The target was a DUF6894 family protein from Mesorhizobium, or possibly one domain of it, and the binder was an antibody Fv.

Target sequence: MAHGTTSSPPNLGLESLTDSRNNMPRYFLDLYNGDGLTVDREGQVFDTRERLRREAIRILPDIVRDEILEGDRTAITVKVRDENGRQVFEASLVVSSGWCD

Starting design: VH: QVQLVQSGGGVVQPRRSLRLSCAASGFLLSLKNMHWVRQAPGKGLEWVAVITKDDGEKYYADSVKGRFTVSRDNSKNTLYLQMNSLRAEDTSVYYCARERRYRLLPDREVYQLNTWGQGTLVTVSS VL: QPVLTQPPSASGSPGQRVTISCSGSSSNIGSFDVNWYQQLPGTAPKLLIYSNSDRRSGVPDRFSGSKSGTSASLAISGLQSEDEAVYYCAAPDESNPSVWVFGGGTKLTVL

The predicted pose of the binder on its target:
Amino acid sequence: MAHGTTSSPPNLGLESLTDSRNNMPRYFLDLYNGDGLTVDREGQVFDTRERLRREAIRILPDIVRDEILEGDRTAITVKVRDENGRQVFEASLVVSSGWCD
Amino acid sequence: QVQLVQSGGGVVQPRRSLRLSCAASGFLLSLKNMHWVRQAPGKGLEWVAVITKDDGEKYYADSVKGRFTVSRDNSKNTLYLQMNSLRAEDTSVYYCARERRYRLLPDREVYQLNTWGQGTLVTVSS
Amino acid sequence: QPVLTQPPSASGSPGQRVTISCSGSSSNIGSFDVNWYQQLPGTAPKLLIYSNSDRRSGVPDRFSGSKSGTSASLAISGLQSEDEAVYYCAAPDESNPSVWVFGGGTKLTVL
């Protein structure tokens, strides 16, 4: 039985002192890549902000790697929404190139 | 920007050969799965062949297996379809198409044939 | 003998809503997301919907897609004369995810 007291600071949006897997927040990673908005309808649970940030950023290089030679500029953005539809994080990877003449 | 320009079609007799070309610009062919899809007159789309990115594995529809060969020349950024032992039922408009495929999350993959060539008519008749 | 089954035709009047069904199996639509392609007369197919329900950039929001089990549906609301085209569903297959299967196409007529 939980002893009941939280000792955690008010910024505990992603953690709880009580054991409840139902309190793990679910987040939705939407992708903008030029072809359209790819909506994440299933989402994924994350236990910390750092794991959420790392996962959201990690997918960008893989997508860009296959498309880095598509013209002079490639831009890909991940926008993270919470369960209320509020954007809580954003990351972009942009590759720009040009001849210097 | 991203563009596929096709050539190489025409009228050909049965049991002869023909090579179709699909020149790509705005991207590297070797980084994408590339497909051939055909459409017989008045009929629907039929998938024909794919050459996969990187390692270049090749897969074919049963209707063309053993007769058609998909290939690419990375130095010319051009996709080919070599069609041997042609039959009347091979008469179609042939499209090349670029697949865009990427992974968002461990179990979330996006895939689409997002760019198509203009089509090349092949008529097999005596 | 298309792998995915679509009605051969559909029709509606301007302003109406039309739905086009696509039926497959556990090996294709049951396992993979569905794409929809629009083919206007005399032109190459164009990607309309991917990942079951995501619209390609530039596609109006009156086009919508959905999937349930081994079936998918394309809905067009506020029907317009320029929507007259043939619509194809497509998906990969479990036997080889690099291989695509198509529906037989649905010719949409705007009355």

The site combined a largely acidic loop (N33 to Q44), helical residues between E55 and E67, and nearby L69 and E70. Its hydrophobic side chains included L29, L31 and V78 on strands and the helical I59 and I63. Target residues carry no prefix here, while H: and L: mark the heavy and light chains, each numbered sequentially. Nothing was measured: all structures and outcomes were computed. Each variant was compared with the working design, the best one up to that point.

L:D54I, in CDR-L2, was predicted to bind far worse. The aspartate had rested against T38, hydrogen-bonded to the V39 backbone and formed a salt bridge with R41. Isoleucine can make neither polar interaction, which may explain the loss, but the variant could not be placed reliably on the target, so its contacts were unknown.

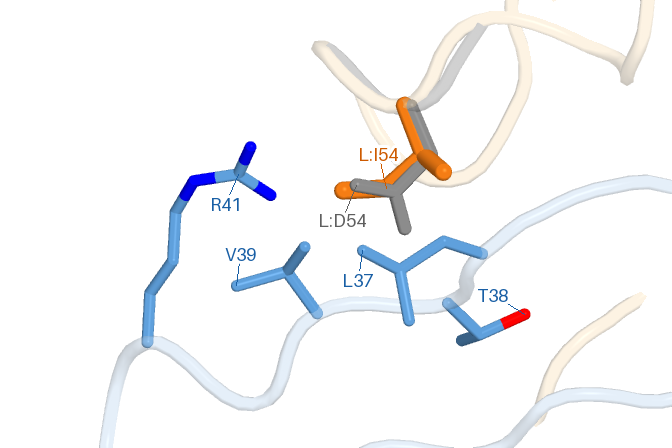
L:D54I laid onto the earlier design's pose near T38, V39 and R41, with the old side chain gray, the new one orange and target residues blue. Each close-up shows one of several predicted models, with close polar atoms joined by dashes; a bond that most other predictions lack is treated as absent in the text.

H:R108D + L:R56K scored below the working design. In CDR-H3, a salt bridge to D40 gave way to two carboxylates close together. The CDR-L2 lysine gained a salt bridge with D35, which the arginine had only grazed. Repulsion at D40 plausibly outweighed that gain, though the mutations were not tested separately.

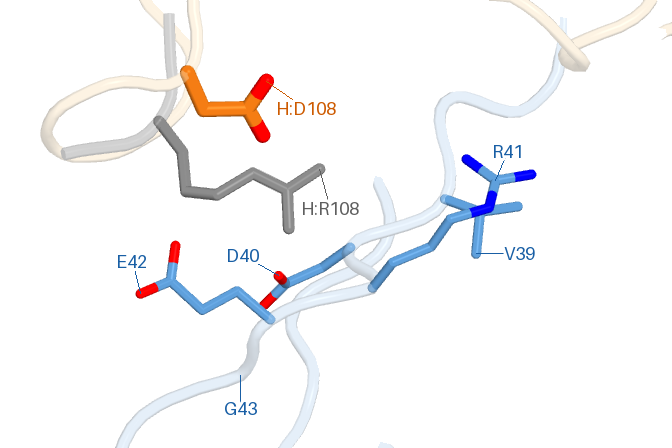
H:R108D beside target D40, R41 and E42.

H:L105F + H:Q112H, both in CDR-H3, gave a better predicted binder. The leucine had only skimmed the surface, whereas the larger phenylalanine settled against L29, Q44, E55 and I59. The histidine turned a marginal contact with D35 into close packing and a hydrogen bond. Either the fuller hydrophobic contact or the new polar one could have been responsible, and both mutations were kept.

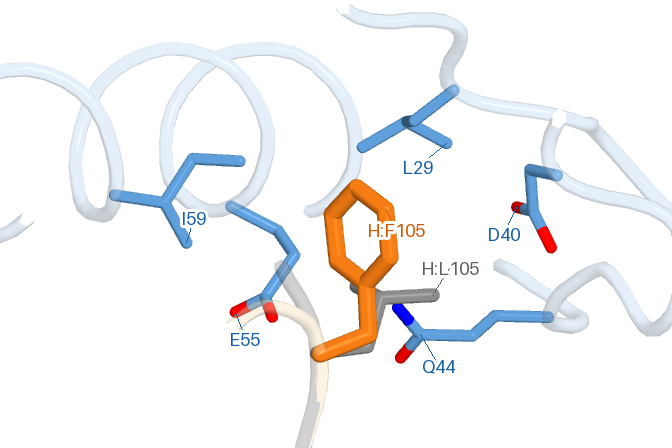
H:L105F among target L29, Q44, E55 and I59.

H:P106R was computed to be favorable and joined the working design. The proline had hardly reached Q44. Arginine formed salt bridges with D40 and E42, lay along E42 and G43, and hydrogen-bonded to Q44, while neighboring H:F105 traded Q44 for V78. A long, positive side chain appeared to suit this acidic stretch of loop.

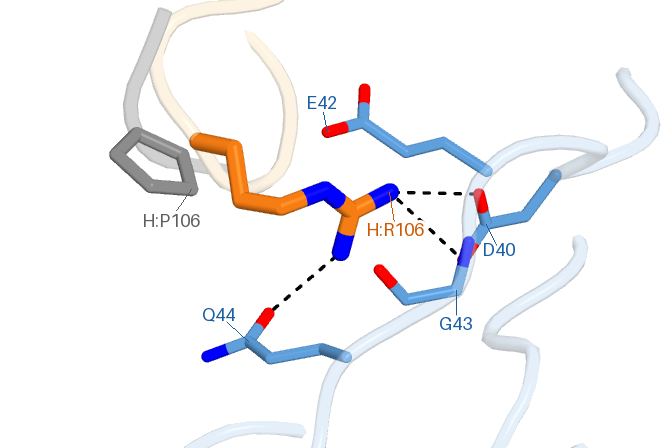
H:P106R alongside target D40, E42, G43 and Q44.

H:K32P + L:Y50N was expected to hurt binding severely. The CDR-H1 lysine had paired with E67, and the framework tyrosine had covered T38 while hydrogen-bonding to it and to the G36 backbone. Neither replacement held a stable contact. Proline lacks the charge and asparagine the reach of the ring, so the design had probably lost its hold on helix and loop together.

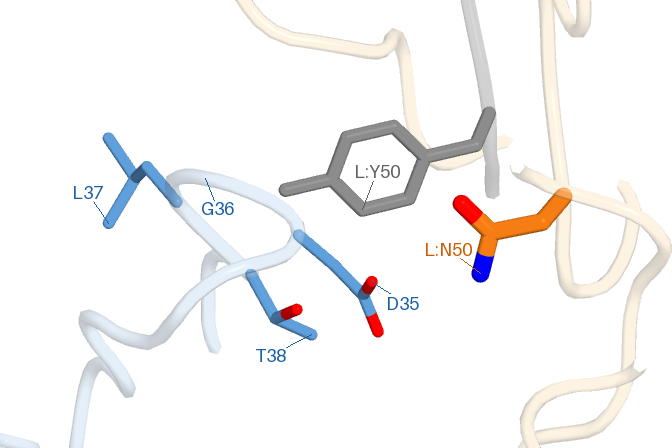
L:Y50N near target G36, L37 and T38.

L:R55N + L:S57R scored level with the working design and was not kept. L:55 only brushed D35 to L37 with either side chain. L:57 retained its backbone-to-backbone hydrogen bond with D35 and exchanged a bond to the G36 backbone for one to G34. A contact made through the main chain would be expected to tolerate such a swap.

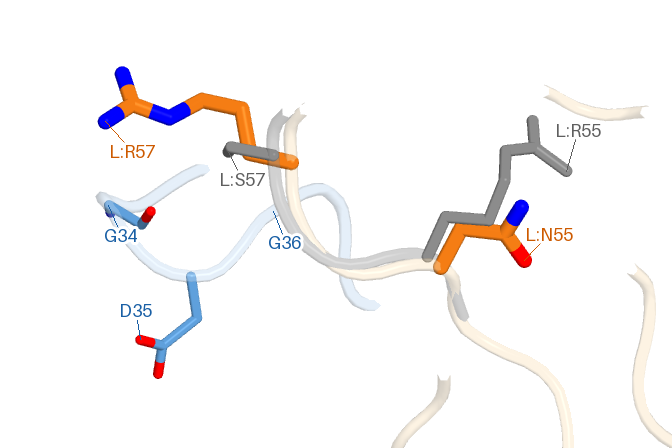
L:S57R and L:R55N beside target G34, D35 and G36.

H:R98Y + H:R106T was a poorer predicted binder. H:R98, at the base of CDR-H3, was by then only loosely near E67 and E70, and tyrosine made no lasting contact. Threonine at H:106 still touched Q44 but gave up the salt bridges to D40 and E42. That seemed the likelier cause, given the earlier gain from arginine alone.

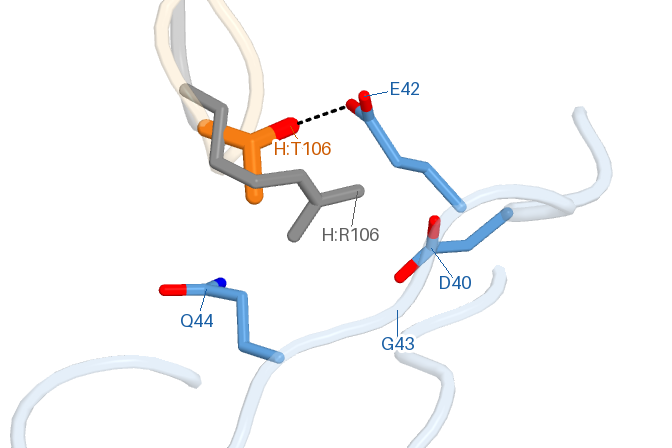
H:R106T facing target D40, E42 and Q44.

H:Y102F + L:S53W left predicted binding about the same. In CDR-H3, phenylalanine stayed against L31 and I63 but lost the tyrosine's hydrogen bonds to N33 and T38. In CDR-L2, tryptophan leaned on R41 where serine had hydrogen-bonded to it, and the salt bridge from L:D54 to R41 disappeared. These polar contacts seemed dispensable in this combination, and the working design was unchanged.

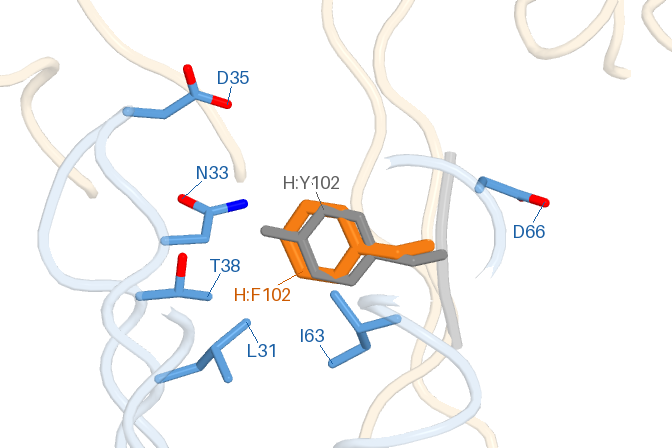
H:Y102F near target L31, N33, T38 and I63.

H:Y102F alone was also computed to be neutral and was not adopted. The ring remained on L31, this time without close contact to I63, and the bonds to N33 and T38 were again absent. The hydroxyl therefore appeared to add little, and by comparison L:S53W had made little difference either.

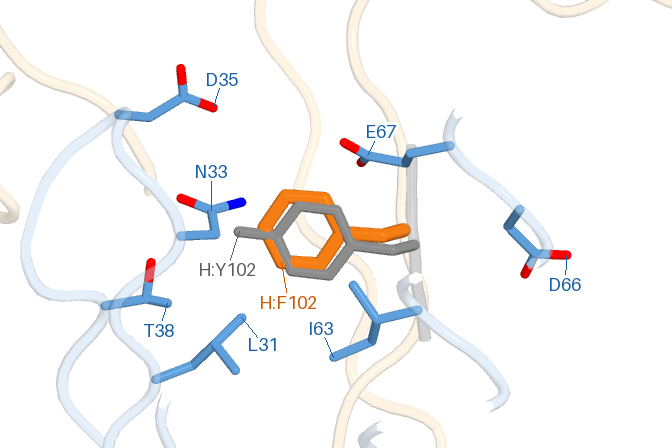
H:Y102F on its own, with target L31, N33, T38 and I63.

H:D107R + L:D54N was predicted to bind worse. H:107, in CDR-H3, had no persistent target contact with either residue. Asparagine at L:54 preserved the contact with T38 and the bond to the V39 backbone, but met R41 with a neutral hydrogen bond in place of the salt bridge. Losing the charge may have mattered, although that bridge had vanished earlier without cost, and an indirect effect of H:D107R could not be excluded.

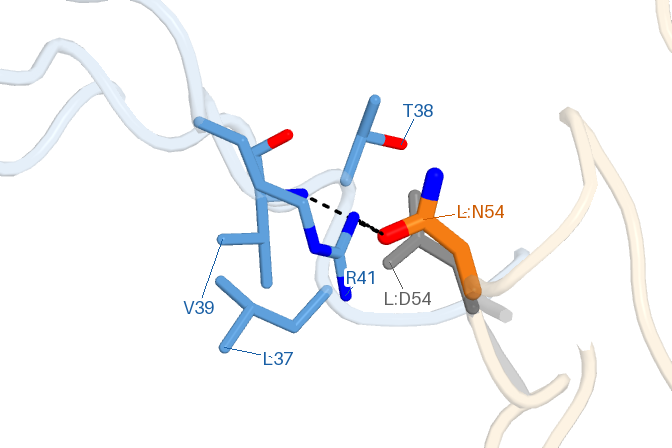
L:D54N next to target T38, V39 and R41.

H:Y102S + L:R56N scored far below the working design. Serine hydrogen-bonded to E67 but abandoned L31, N33, T38 and I63, and H:F105 lost touch with E55 and A56. L:56 remained at the fringe of D35. Since phenylalanine had been tolerated at H:102, the missing ring was the most plausible cause, though it was not isolated.

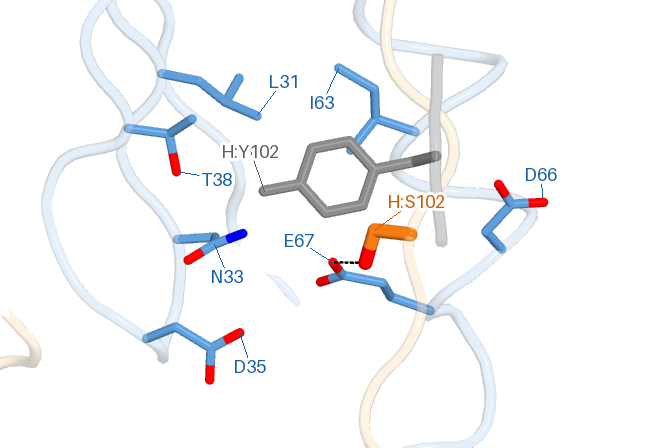
H:Y102S amid target L31, I63 and E67.

H:F105G + L:Y50A was computed to be strongly unfavorable. Phenylalanine had occupied the patch formed by L29, E55, A56, I59 and V78, which glycine scarcely reached. Alanine at L:50 lost the contacts with G36 and T38, as asparagine had. H:L104 picked up I59 and H:R108 replaced H:R106 at D40, but this apparently could not offset the removal of both rings.

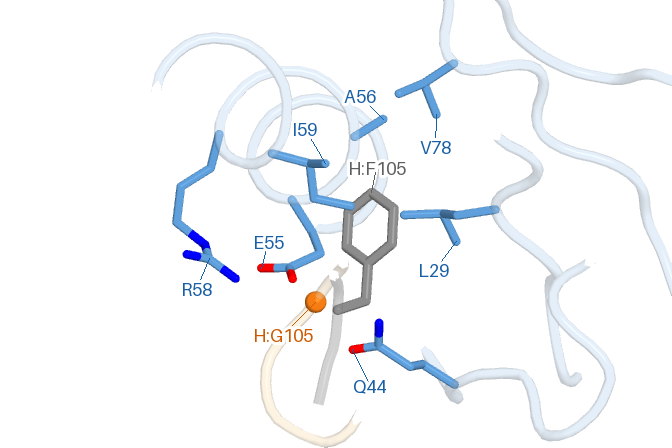
H:F105G opposite target L29, E55, A56, I59 and V78.

H:R100K + L:R56Y was predicted to bind better and became the working design. In CDR-H3, lysine kept the arginine's salt bridges to D35 and E67, released N33 and lay against D66 and E67. The tyrosine gave L:56 firm contact with D35. Nearby, H:K32 switched its salt bridge from E67 to D66, and H:Y102 hydrogen-bonded to D35 in place of T38. The fit around these acids may have improved, but neither mutation could be credited alone.

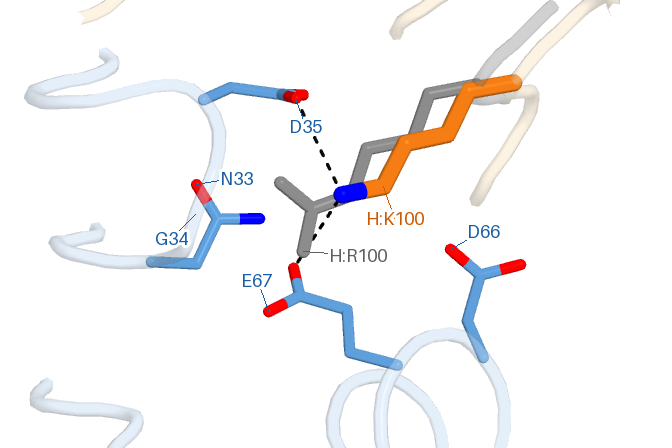
H:R100K with target N33, D35, D66 and E67.

H:F105L + H:R106P, which restored the starting residues at both positions, was a poorer predicted binder. Leucine touched Q44 and E55 without engaging L29, A56, I59 or V78. Proline gave up the contacts with D40, E42, G43 and Q44, and H:D107 now sat near the like-charged E42. This agreed with the earlier gains from a larger hydrophobe and a positive charge here.

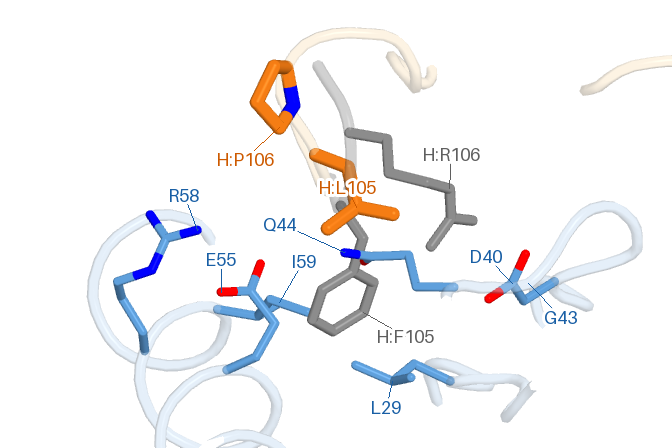
H:F105L and H:R106P near target L29, D40, Q44, E55 and I59.

L:D54W scored far below the working design. Tryptophan lay against T38, V39 and R41, but made neither the hydrogen bond to the V39 backbone nor the salt bridge. Both hydrophobic replacements at L:54 had thus fared much worse than aspartate, while the pair containing asparagine, which kept the backbone bond, had cost less. The position seemed to need a small polar side chain.

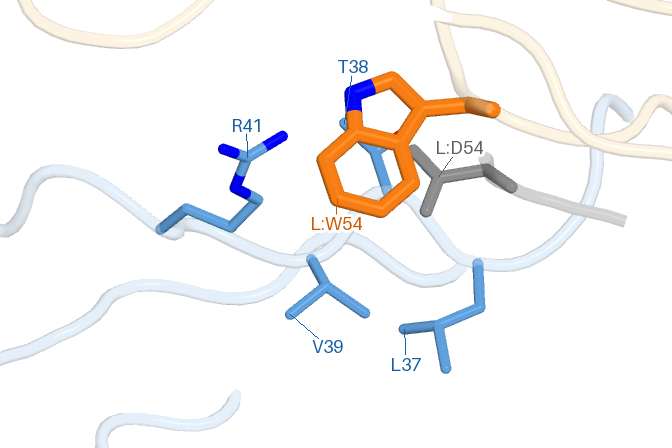
L:D54W against target T38, V39 and R41.

The best design overall carried H:R100K + H:L105F + H:P106R + H:Q112H + L:R56Y. It was a far better predicted binder than the start, with a confidently modelled interface.

Final design: VH: QVQLVQSGGGVVQPRRSLRLSCAASGFLLSLKNMHWVRQAPGKGLEWVAVITKDDGEKYYADSVKGRFTVSRDNSKNTLYLQMNSLRAEDTSVYYCAREKRYRLFRDREVYHLNTWGQGTLVTVSS VL: QPVLTQPPSASGSPGQRVTISCSGSSSNIGSFDVNWYQQLPGTAPKLLIYSNSDRYSGVPDRFSGSKSGTSASLAISGLQSEDEAVYYCAAPDESNPSVWVFGGGTKLTVL

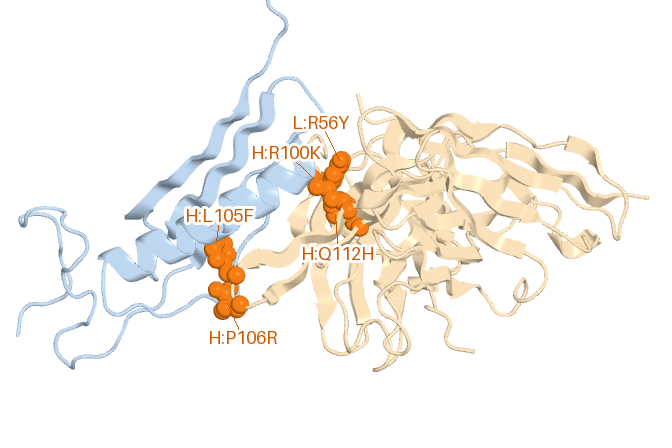
The whole final complex, with the target pale blue, the binder pale orange and the side chains that differ from the start as orange spheres.

The predictions favored a binder that laid aromatic rings on this target's hydrophobic patches and matched the charges around them. CDR-H3 carried much of the interface, with phenylalanine at H:105 over L29, I59 and V78, tyrosine or phenylalanine at H:102 on L31, and arginine at H:106 reaching D40 and E42. On the light chain, aspartate was preferred at L:54, facing the V39 backbone and R41. Evidence from paired mutations also supported tyrosine at L:50 on T38, lysine at H:32 near D66 and E67, lysine at H:100 between D35 and E67, and H:H112 and L:Y56 against D35. L:53, L:55 and L:57 tolerated the changes tried.

The clearest thing to avoid was a hydrophobic side chain at L:54. Variants that shrank the rings at H:102, H:105 or L:50, removed the charge at H:106, or put an acid at H:108 beside D40 were also predicted to bind worse, though each carried a second mutation.